The binder covers a surface of the Calditrichota ribosome assembly RNA-binding protein YhbY that runs from the N-terminal helix, across neighboring strands and a loop, to an acidic tail.

Target sequence: MLSGKEKRALRAQGNQLRTEIWVGKEGISEGTLKALENSFNTKELVKIKLQENCPLEKQEVADILCRKTRSELVQILGNTILLYRPLPEEQ

Starting antibody Fv: VH: QVQLVQSGAEVKKPGASVKVSCKASGYLLIIGAVHWVRQAPGQGLEWMGRINIRDGATKYAPRLQDRVTMTRDTSTSTVYMELSSLRSEDTAVYYCARDDKLDPVRRDYWGQGTTVTVSS VL: DVVMTQSPLSLPVTLGQPASISCKSSQSLVNSNGKTFLNWFQQRPGQSPRRLIYEASNRDSGVPDRFSGSGSGTDFTLKISRVEAEDVGVYYCMQFFQSPYTFGQGTRLEIK

The two are predicted to dock like this:
């Protein structure tokens, strides 16, 4: 869905973002998914960090979150995952 | 230093057309939407429409849709608004505006405005 | 079209005193997810408009915390807790629930 040019622009914006969601020893919970959905209701770009005690692999976390929130993967860098989901201009 | 820079003032006769440009400076305009809003002298704000930059999809205010065309040129980070069959009541300041939802610092950006005067 | 009605249209205020502006919509601006499609704008004399509040209650970056928005459904309020000289201008609410987006008539805030 995202082109290489679009991903490059999104990565540049992502460098300034603070982490909003952490995935730790419990892995991806219903609370994690709800928090991510709430973020996407107001933002198009969200940064997630895997803590050292997370039982899931980075790609696995990215795949689950993208499917569950209908978002797109922009970047996995170290223990951070950057996801994009467009907001419509109107209802 | 992100800003929207619009083309200069225009004086037109009734029946003519005007094309106003809006250029994003300081970053590439690749995704998101740009809106056009006008303000007649001493009056409030009127939304004219918007264009989605990714796919060029437009939505226009119904009372203008037969006369307005919005386009974009992503290679120059520029959007255009063209209004045809001008009337005296189209005399207004025309603004482009955008909410950059990707920016972690939520703010909008407005062009400086383009005065269009329609007189016989 | 959704009609947006502001009151008052003229608002003289003493420096340092609070100000409150009402905006009412002809239909609900809240979707099934609870998102409110209402923004507030300020236009200082001779300047382009600037957004103050997005989605009813969220301040844009750089907007002083003396500005706050509230309300839901059809009734919305913009408040300024202590009016300063730089607050002179016209304030607009705008709905973006559906096309065409529509603005209120504007409220002219002046220092008396």
């Amino acid at each position: 869905m995202l082109s290489g040019k679009e991903k490059r622009a999104l990565r540049a914006q992502g460098n300034q973002l603070r982490t909003e969601i952490w995935v730790g020893k419990e892995g991806i919970s219903e609370g994690t998914l709800k928090a991510l959905e709430n973020s996407f209701n107001t933002k198009e770009l969200v940064k997630i960090k895997l803590q050292e005690n997370c039982p899931l692999e980075k790609q696995e976390v990215a795949d689950i979150l993208c499917r569950k929130t209908r978002s797109e993967l922009v970047q996995i860098l170290g223990n951070t995952i950057l996801l994009y989901r467009p907001l419509p201009e109107e209802q | 230093q992100v800003q929207l820079v619009q083309s200069g003032a225009e004086v037109k006769k009734p029946g003519a057309s005007v094309k106003v440009s809006c250029k994003a400076s300081g970053y590439l305009l690749i995704i998101g939407a740009v809106h056009w809003v006008r303000q007649a002298p001493g009056q409030g704000l009127e939304w004219m429409g918007r264009i989605n930059i990714r796919d060029g999809a437009t939505k226009y205010a119904p009372r203008l849709q037969d006369r307005v065309t919005m386009t974009r040129d992503t290679s120059t980070s520029t959007v255009y608004m063209e209004l045809s069959s001008l009337r005296s009541e189209d005399t207004a300041v025309y603004y482009c505006a955008r909410d950059d939802k990707l920016d972690p610092v939520r703010r909008d950006y407005w062009g400086q405005g383009t005065t269009v005067t329609v007189s016989s | 079209d959704v009609v947006m009605t502001q009151s008052p249209l003229s608002l003289p205020v003493t420096l340092g005193q609070p100000a409150s502006i009402s905006c009412k919509s002809s239909q609900s601006l809240v979707n099934s997810n609870g998102k409110t499609f209402l923004n507030w704008f300020q236009q200082r004399p001779g300047q382009s408009p600037r957004r103050l509040i997005y989605e009813a209650s969220n301040r844009d970056s750089g907007v002083p915390d003396r500005f706050s928005g509230s309300g839901s459904g059809t009734d919305f309020t913009l408040k300024i807790s202590r009016v300063e000289a730089e607050d002179v201008g016209v304030y607009y609410c705008m709905q973006f629930f559906q096309s065409p987006y529509t603005f209120g008539q504007g409220t002219r805030l002046e220092i008396k």

The structures and binding outcomes here are all predictions, with no affinity measurements behind them. Binder residues are marked HC (heavy chain) or LC (light chain), and unmarked residues belong to the target. Numbering is sequential along each chain, not by an antibody scheme. Each trial starts from the parent sequence, the best design up to that point.

Trial 1 is LC F37->M in CDR-L1, where the phenylalanine rests against target E90 and Q91. Placed in the parent sequence, the change shifts predicted binding unfavorably and is dropped. The methionine cannot be placed with confidence, so a need for the flat ring is only a tentative explanation.

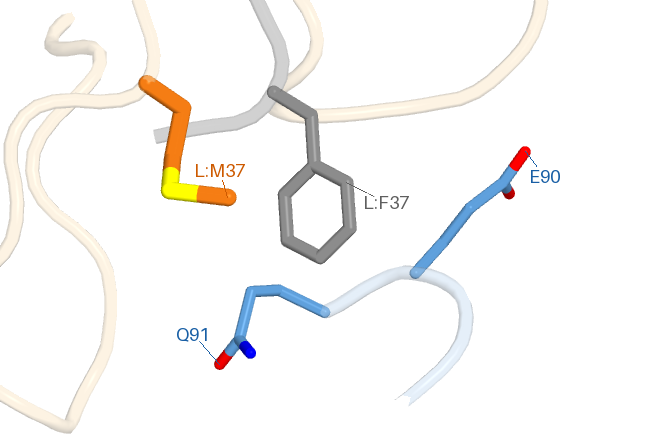
LC F37->M beside target E90 and Q91, with the old side chain gray, the new one orange and target residues blue. Throughout, dashed lines are the polar contacts of just the one model drawn; the text goes by what most predictions agree on, which may be fewer bonds.

Trial 2 is LC F96->N in CDR-L3, replacing a ring that only grazes target E89, E90 and Q91. In silico, affinity improves over the parent sequence, and the change is kept. The asparagine hydrogen bonds to the E89 backbone. A polar group probably suits this stretch of main chain better than a loosely seated hydrophobic ring.

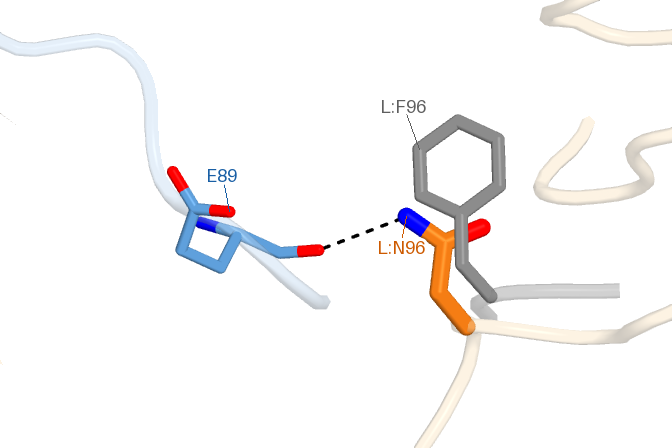
LC F96->N beside target E89.

Trial 3 pairs HC I30->V with LC N96->H. The CDR-H1 isoleucine lies against target helix residues K5, E6 and A9, and the asparagine bonds to the E89 backbone. Relative to the parent sequence, modelled binding improves, and both changes carry forward. Valine keeps K5 and E6, histidine keeps the backbone bond, and framework residue HC T74 gains a backbone hydrogen bond with K5. Neither change can be credited separately.

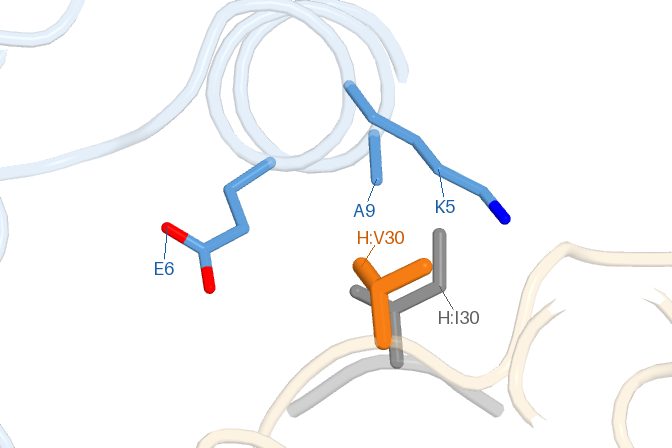
HC I30->V with target K5, E6 and A9.

Trial 4 is HC H35->Y in CDR-H1, where the histidine touches and hydrogen bonds to target E89. Compared with the parent sequence, the change is predicted to reduce affinity and is set aside. Tyrosine finds no stable target contact. HC R50 gains contact with E89, but LC Y101 loses its bond to the E89 backbone and HC K59 its packing on E90. The larger ring may shift the tail.

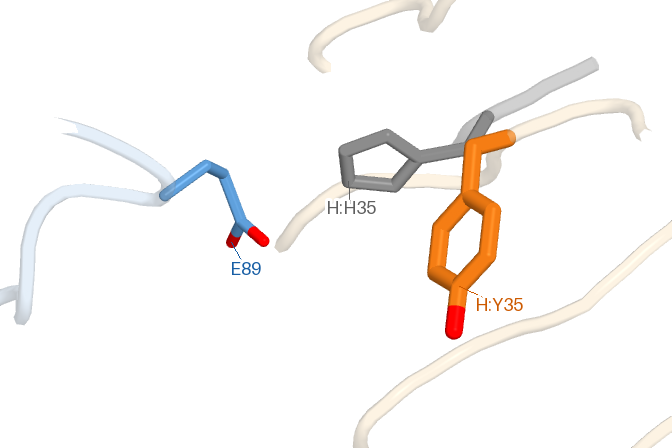
HC H35->Y with target E89.

Trial 5 is HC I31->V in CDR-H1, where the isoleucine contacts target E6, L10 and Y84. Given this change, computed binding rises, and the variant becomes the parent sequence. Valine retains only Y84, while HC V30 now reaches A9 and HC R54 reaches L2. Removing a little bulk may let neighboring residues settle closer to the helix.

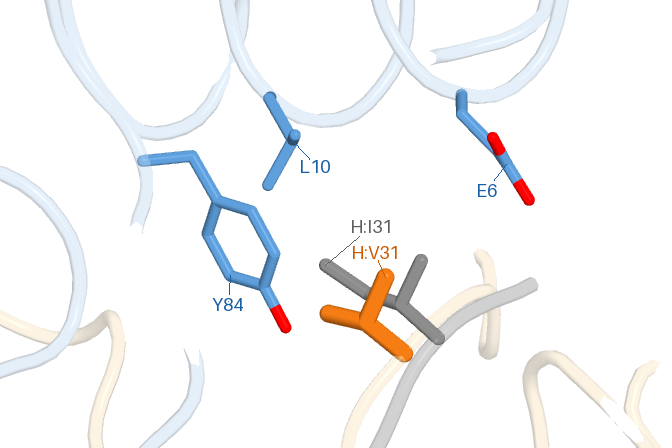
HC I31->V among target E6, L10 and Y84.

Trial 6 is LC Y101->K in CDR-L3. The tyrosine lies against target E89 and E90, hydrogen bonding to E90 and the E89 backbone. In the parent sequence, the change shifts predicted binding very unfavorably and is dropped. Lysine scarcely reaches E89, and HC K59 stops packing against E90. Even beside two glutamates, a positive charge apparently cannot replace a well-placed ring and hydroxyl.

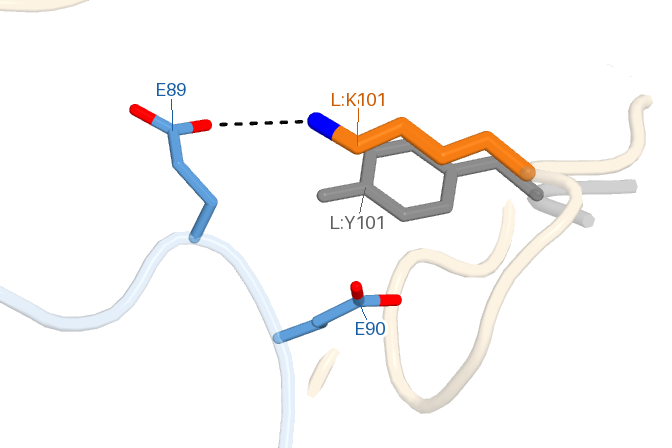
LC Y101->K beside target E89 and E90.

Trial 7 is HC R54->I in CDR-H2. The arginine leans on target L2 and E6 and forms salt bridges with E6 and E72. In silico, affinity declines sharply relative to the parent sequence, so arginine stays. Isoleucine keeps only the packing against E6. The likely cost is the salt bridges, which a short, neutral side chain cannot supply.

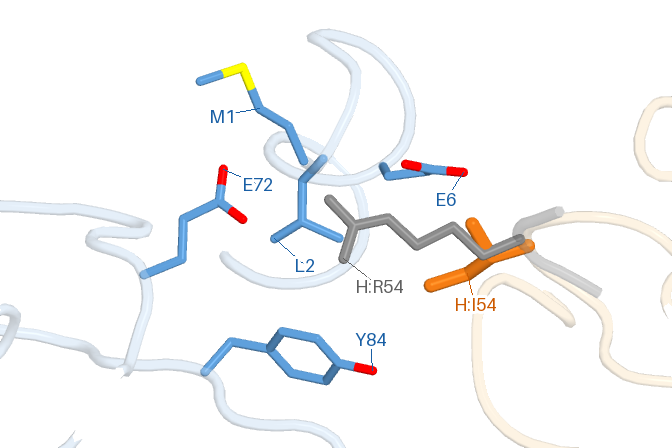
HC R54->I with target M1, L2, E6, E72 and Y84.

Trial 8 repeats HC H35->Y, now with HC V31 in place and the histidine still touching and bonding to target E89. Relative to the parent sequence, modelled binding persists about unchanged, and histidine is retained. Tyrosine again makes no lasting contact, and LC Y101 again loses its E89 backbone bond. The contacts do not clearly explain why this costs less than in trial 4.

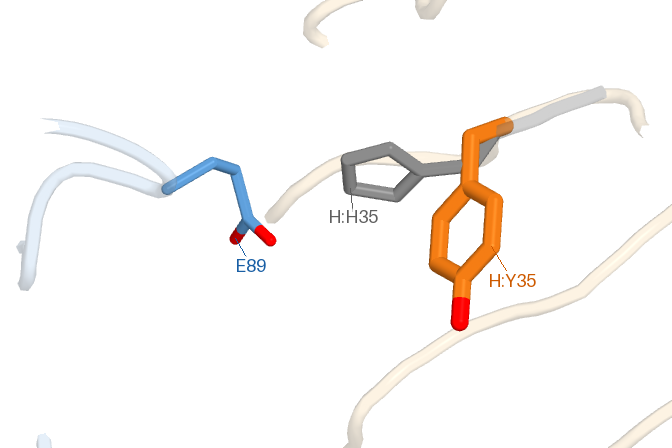
HC H35->Y beside target E89.

Trial 9 is LC F37->V, replacing the ring that rests on target E90 and Q91. Compared with the parent sequence, it is predicted to reduce affinity greatly and is discarded. Valine only brushes Q91. LC N33 picks up N41, but HC K59 loses its packing and salt bridge with E90, and HC R54 loses L2. Valine is probably too short to support the tail.

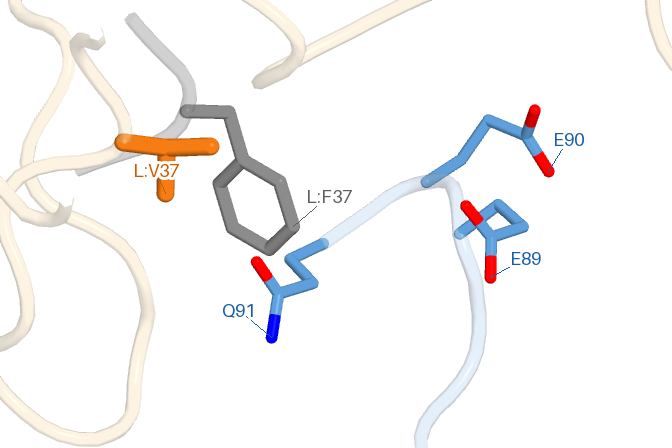
LC F37->V with target E89, E90 and Q91.

Trial 10 is HC D103->G in CDR-H3, where the aspartate has only marginal contact with target Q13. With this change, predicted binding rises, and glycine enters the parent sequence. It merely skims Q13 and L17, so direct contacts do not explain the gain. Glycine may ease the loop's conformation, or removing a negative charge may help near an acidic surface.

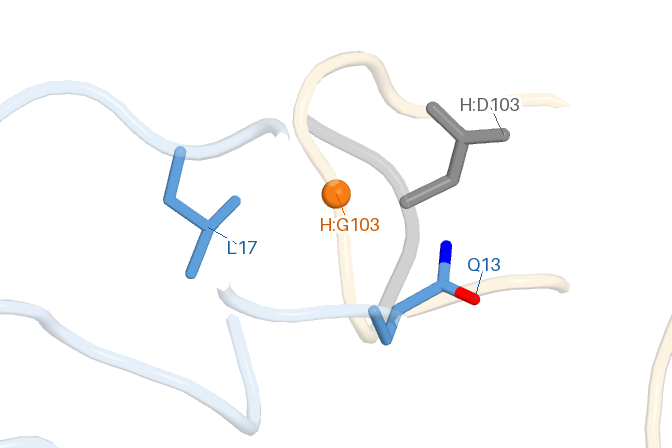
HC D103->G near target Q13 and L17.

Trial 11 combines HC R54->I and HC R106->Q. The first arginine touches target L2 and bridges E6 and E72, while the second, in CDR-H3, hydrogen bonds to the T42 backbone. Placed in the parent sequence, the pair shifts computed binding very unfavorably, and neither is kept. Glutamine preserves the T42 bond, but isoleucine hardly meets L2, E6 or Y84. HC K59, HC K101 and HC L102 also lose contacts. Trial 7 suggests that HC R54->I could account for the loss, leaving the glutamine's effect unknown.

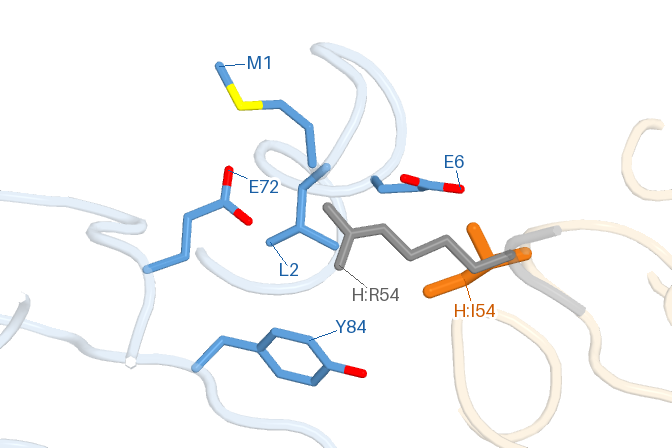
HC R54->I among target M1, L2, E6, E72 and Y84.

Trial 12 is LC F37->Y, adding a hydroxyl to the ring against target E90 and Q91. In silico, affinity is on par with the parent sequence, which keeps phenylalanine. Tyrosine maintains the packing and adds a hydrogen bond to Q91, perhaps offset by the cost of shedding water. Read alongside methionine and valine, this suggests that the aromatic ring is what matters.

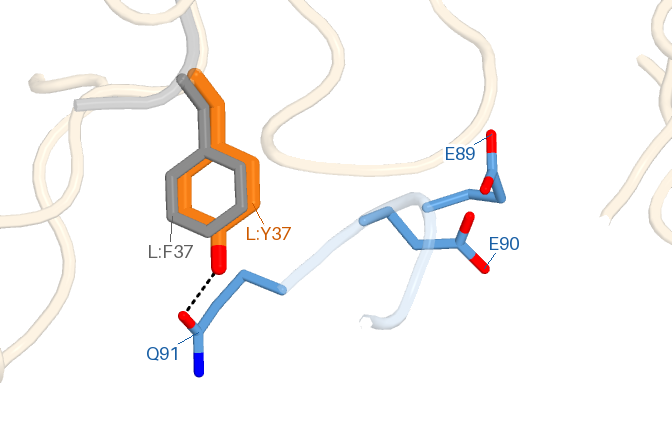
LC F37->Y with target E89, E90 and Q91.

Trial 13 is HC K101->R in CDR-H3. The lysine lies against target E44 and L87, hydrogen bonds to both backbones and forms a salt bridge with E89. Relative to the parent sequence, predicted binding remains about the same, and lysine stays. Arginine reproduces these contacts and adds a salt bridge to E44 without evident benefit. Either long, positive side chain seems to serve in this setting.

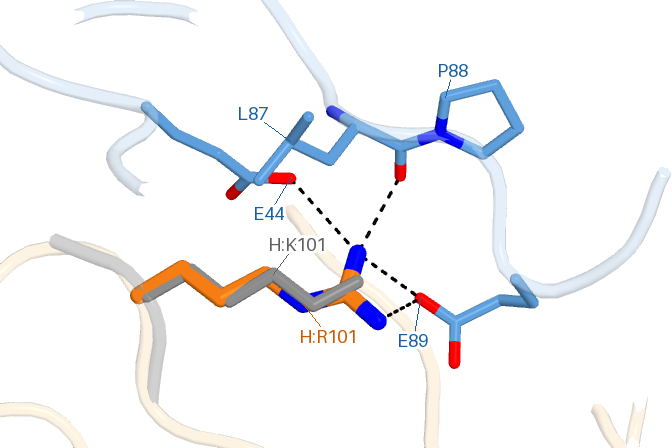
HC K101->R with target E44, L87, P88 and E89.

Trial 14 joins HC V31->I with HC K101->F. The valine touches target Y84, and the lysine engages E44, L87 and E89. Compared with the parent sequence, the pair is predicted to reduce affinity greatly and is dropped. Isoleucine regains E6 and L10. Phenylalanine keeps the packing and the E44 backbone bond but loses the E89 salt bridge and L87 hydrogen bond, while HC A33, HC H35 and HC K59 lose packing on the tail. The missing charge probably hurts, but reversing trial 5 may contribute too.

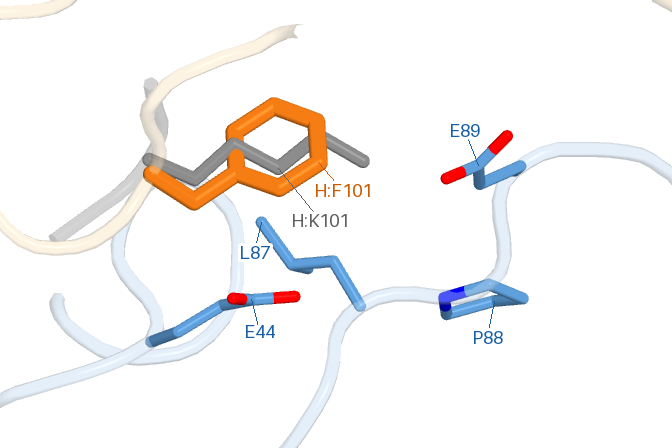
HC K101->F with target E44, L87, P88 and E89.

Trial 15 combines HC K101->R and HC G103->D. The lysine holds target E44, L87 and E89, and the glycine lightly touches Q13 and L17. Given both changes, modelled binding drops steeply, and the parent sequence stands. Arginine keeps the lysine's contacts, adding an E44 salt bridge and a bond to the P88 backbone, while aspartate has no persistent partner. Trials 10 and 13 point toward the aspartate, though the combination may deepen the loss.

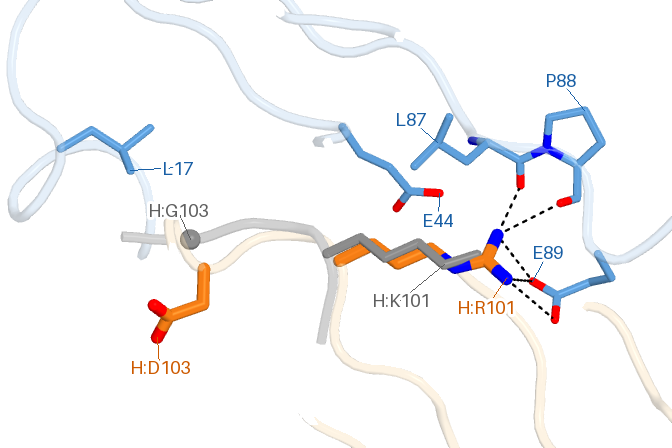
HC K101->R and HC G103->D with target L17, E44, L87, P88 and E89.

Trial 16 is HC K59->Y in CDR-H2, where the lysine lies against target E90 and forms a salt bridge with it. The change leaves predicted binding about where it is in the parent sequence and is not adopted. Tyrosine holds no steady contact and LC Y101 lets go of E89, but HC R50 gains packing on E89 and LC S99 bonds to E90. These new contacts may compensate.

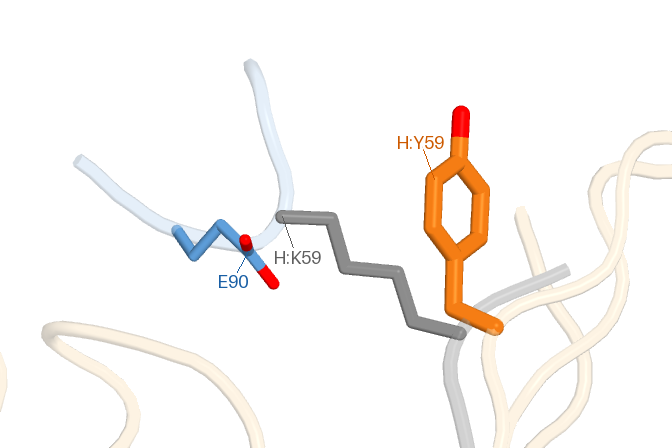
HC K59->Y beside target E90.

The best design overall comes from trial 10. It carries HC I30->V, HC I31->V, HC D103->G and LC F96->H, and is predicted to bind far better than the start, with a confidently modelled interface.

Final sequence: VH: QVQLVQSGAEVKKPGASVKVSCKASGYLLVVGAVHWVRQAPGQGLEWMGRINIRDGATKYAPRLQDRVTMTRDTSTSTVYMELSSLRSEDTAVYYCARDDKLGPVRRDYWGQGTTVTVSS VL: DVVMTQSPLSLPVTLGQPASISCKSSQSLVNSNGKTFLNWFQQRPGQSPRRLIYEASNRDSGVPDRFSGSGSGTDFTLKISRVEAEDVGVYYCMQHFQSPYTFGQGTRLEIK

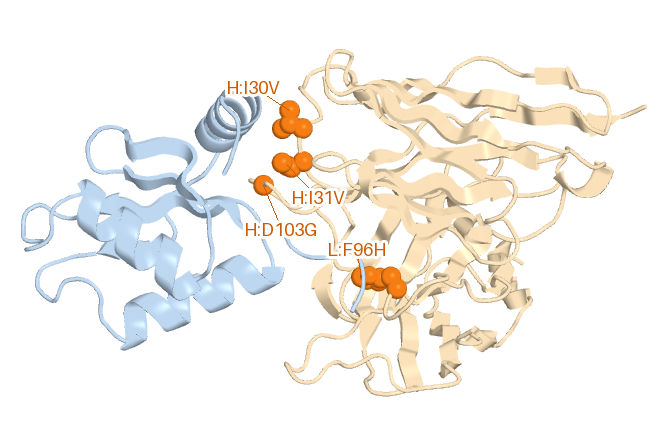
The whole final complex, with the target pale blue, the binder pale orange and side chains that differ from the start as orange spheres.

The predictions favor a binder that holds the target's E89 to Q91 tail with rings and hydrogen bonds: phenylalanine or tyrosine at LC 37, tyrosine at LC 101, and histidine or asparagine at LC 96. Histidine is the safer choice at HC 35, although the evidence is mixed. They also favor positive charge at particular sites, with arginine at HC 54 for E6 and E72, and lysine or arginine at HC 101 for E89. The charge at HC 59 appears replaceable. Near the target helix, small residues fare well, namely valine at HC 31 and glycine at HC 103.

The changes to avoid, on these predictions, are removing the ring at LC 37 or LC 101, putting a hydrophobic residue at HC 54 and probably HC 101, and restoring aspartate at HC 103. An extra hydrogen bond or salt bridge at an already well-fitted position does not by itself raise predicted affinity.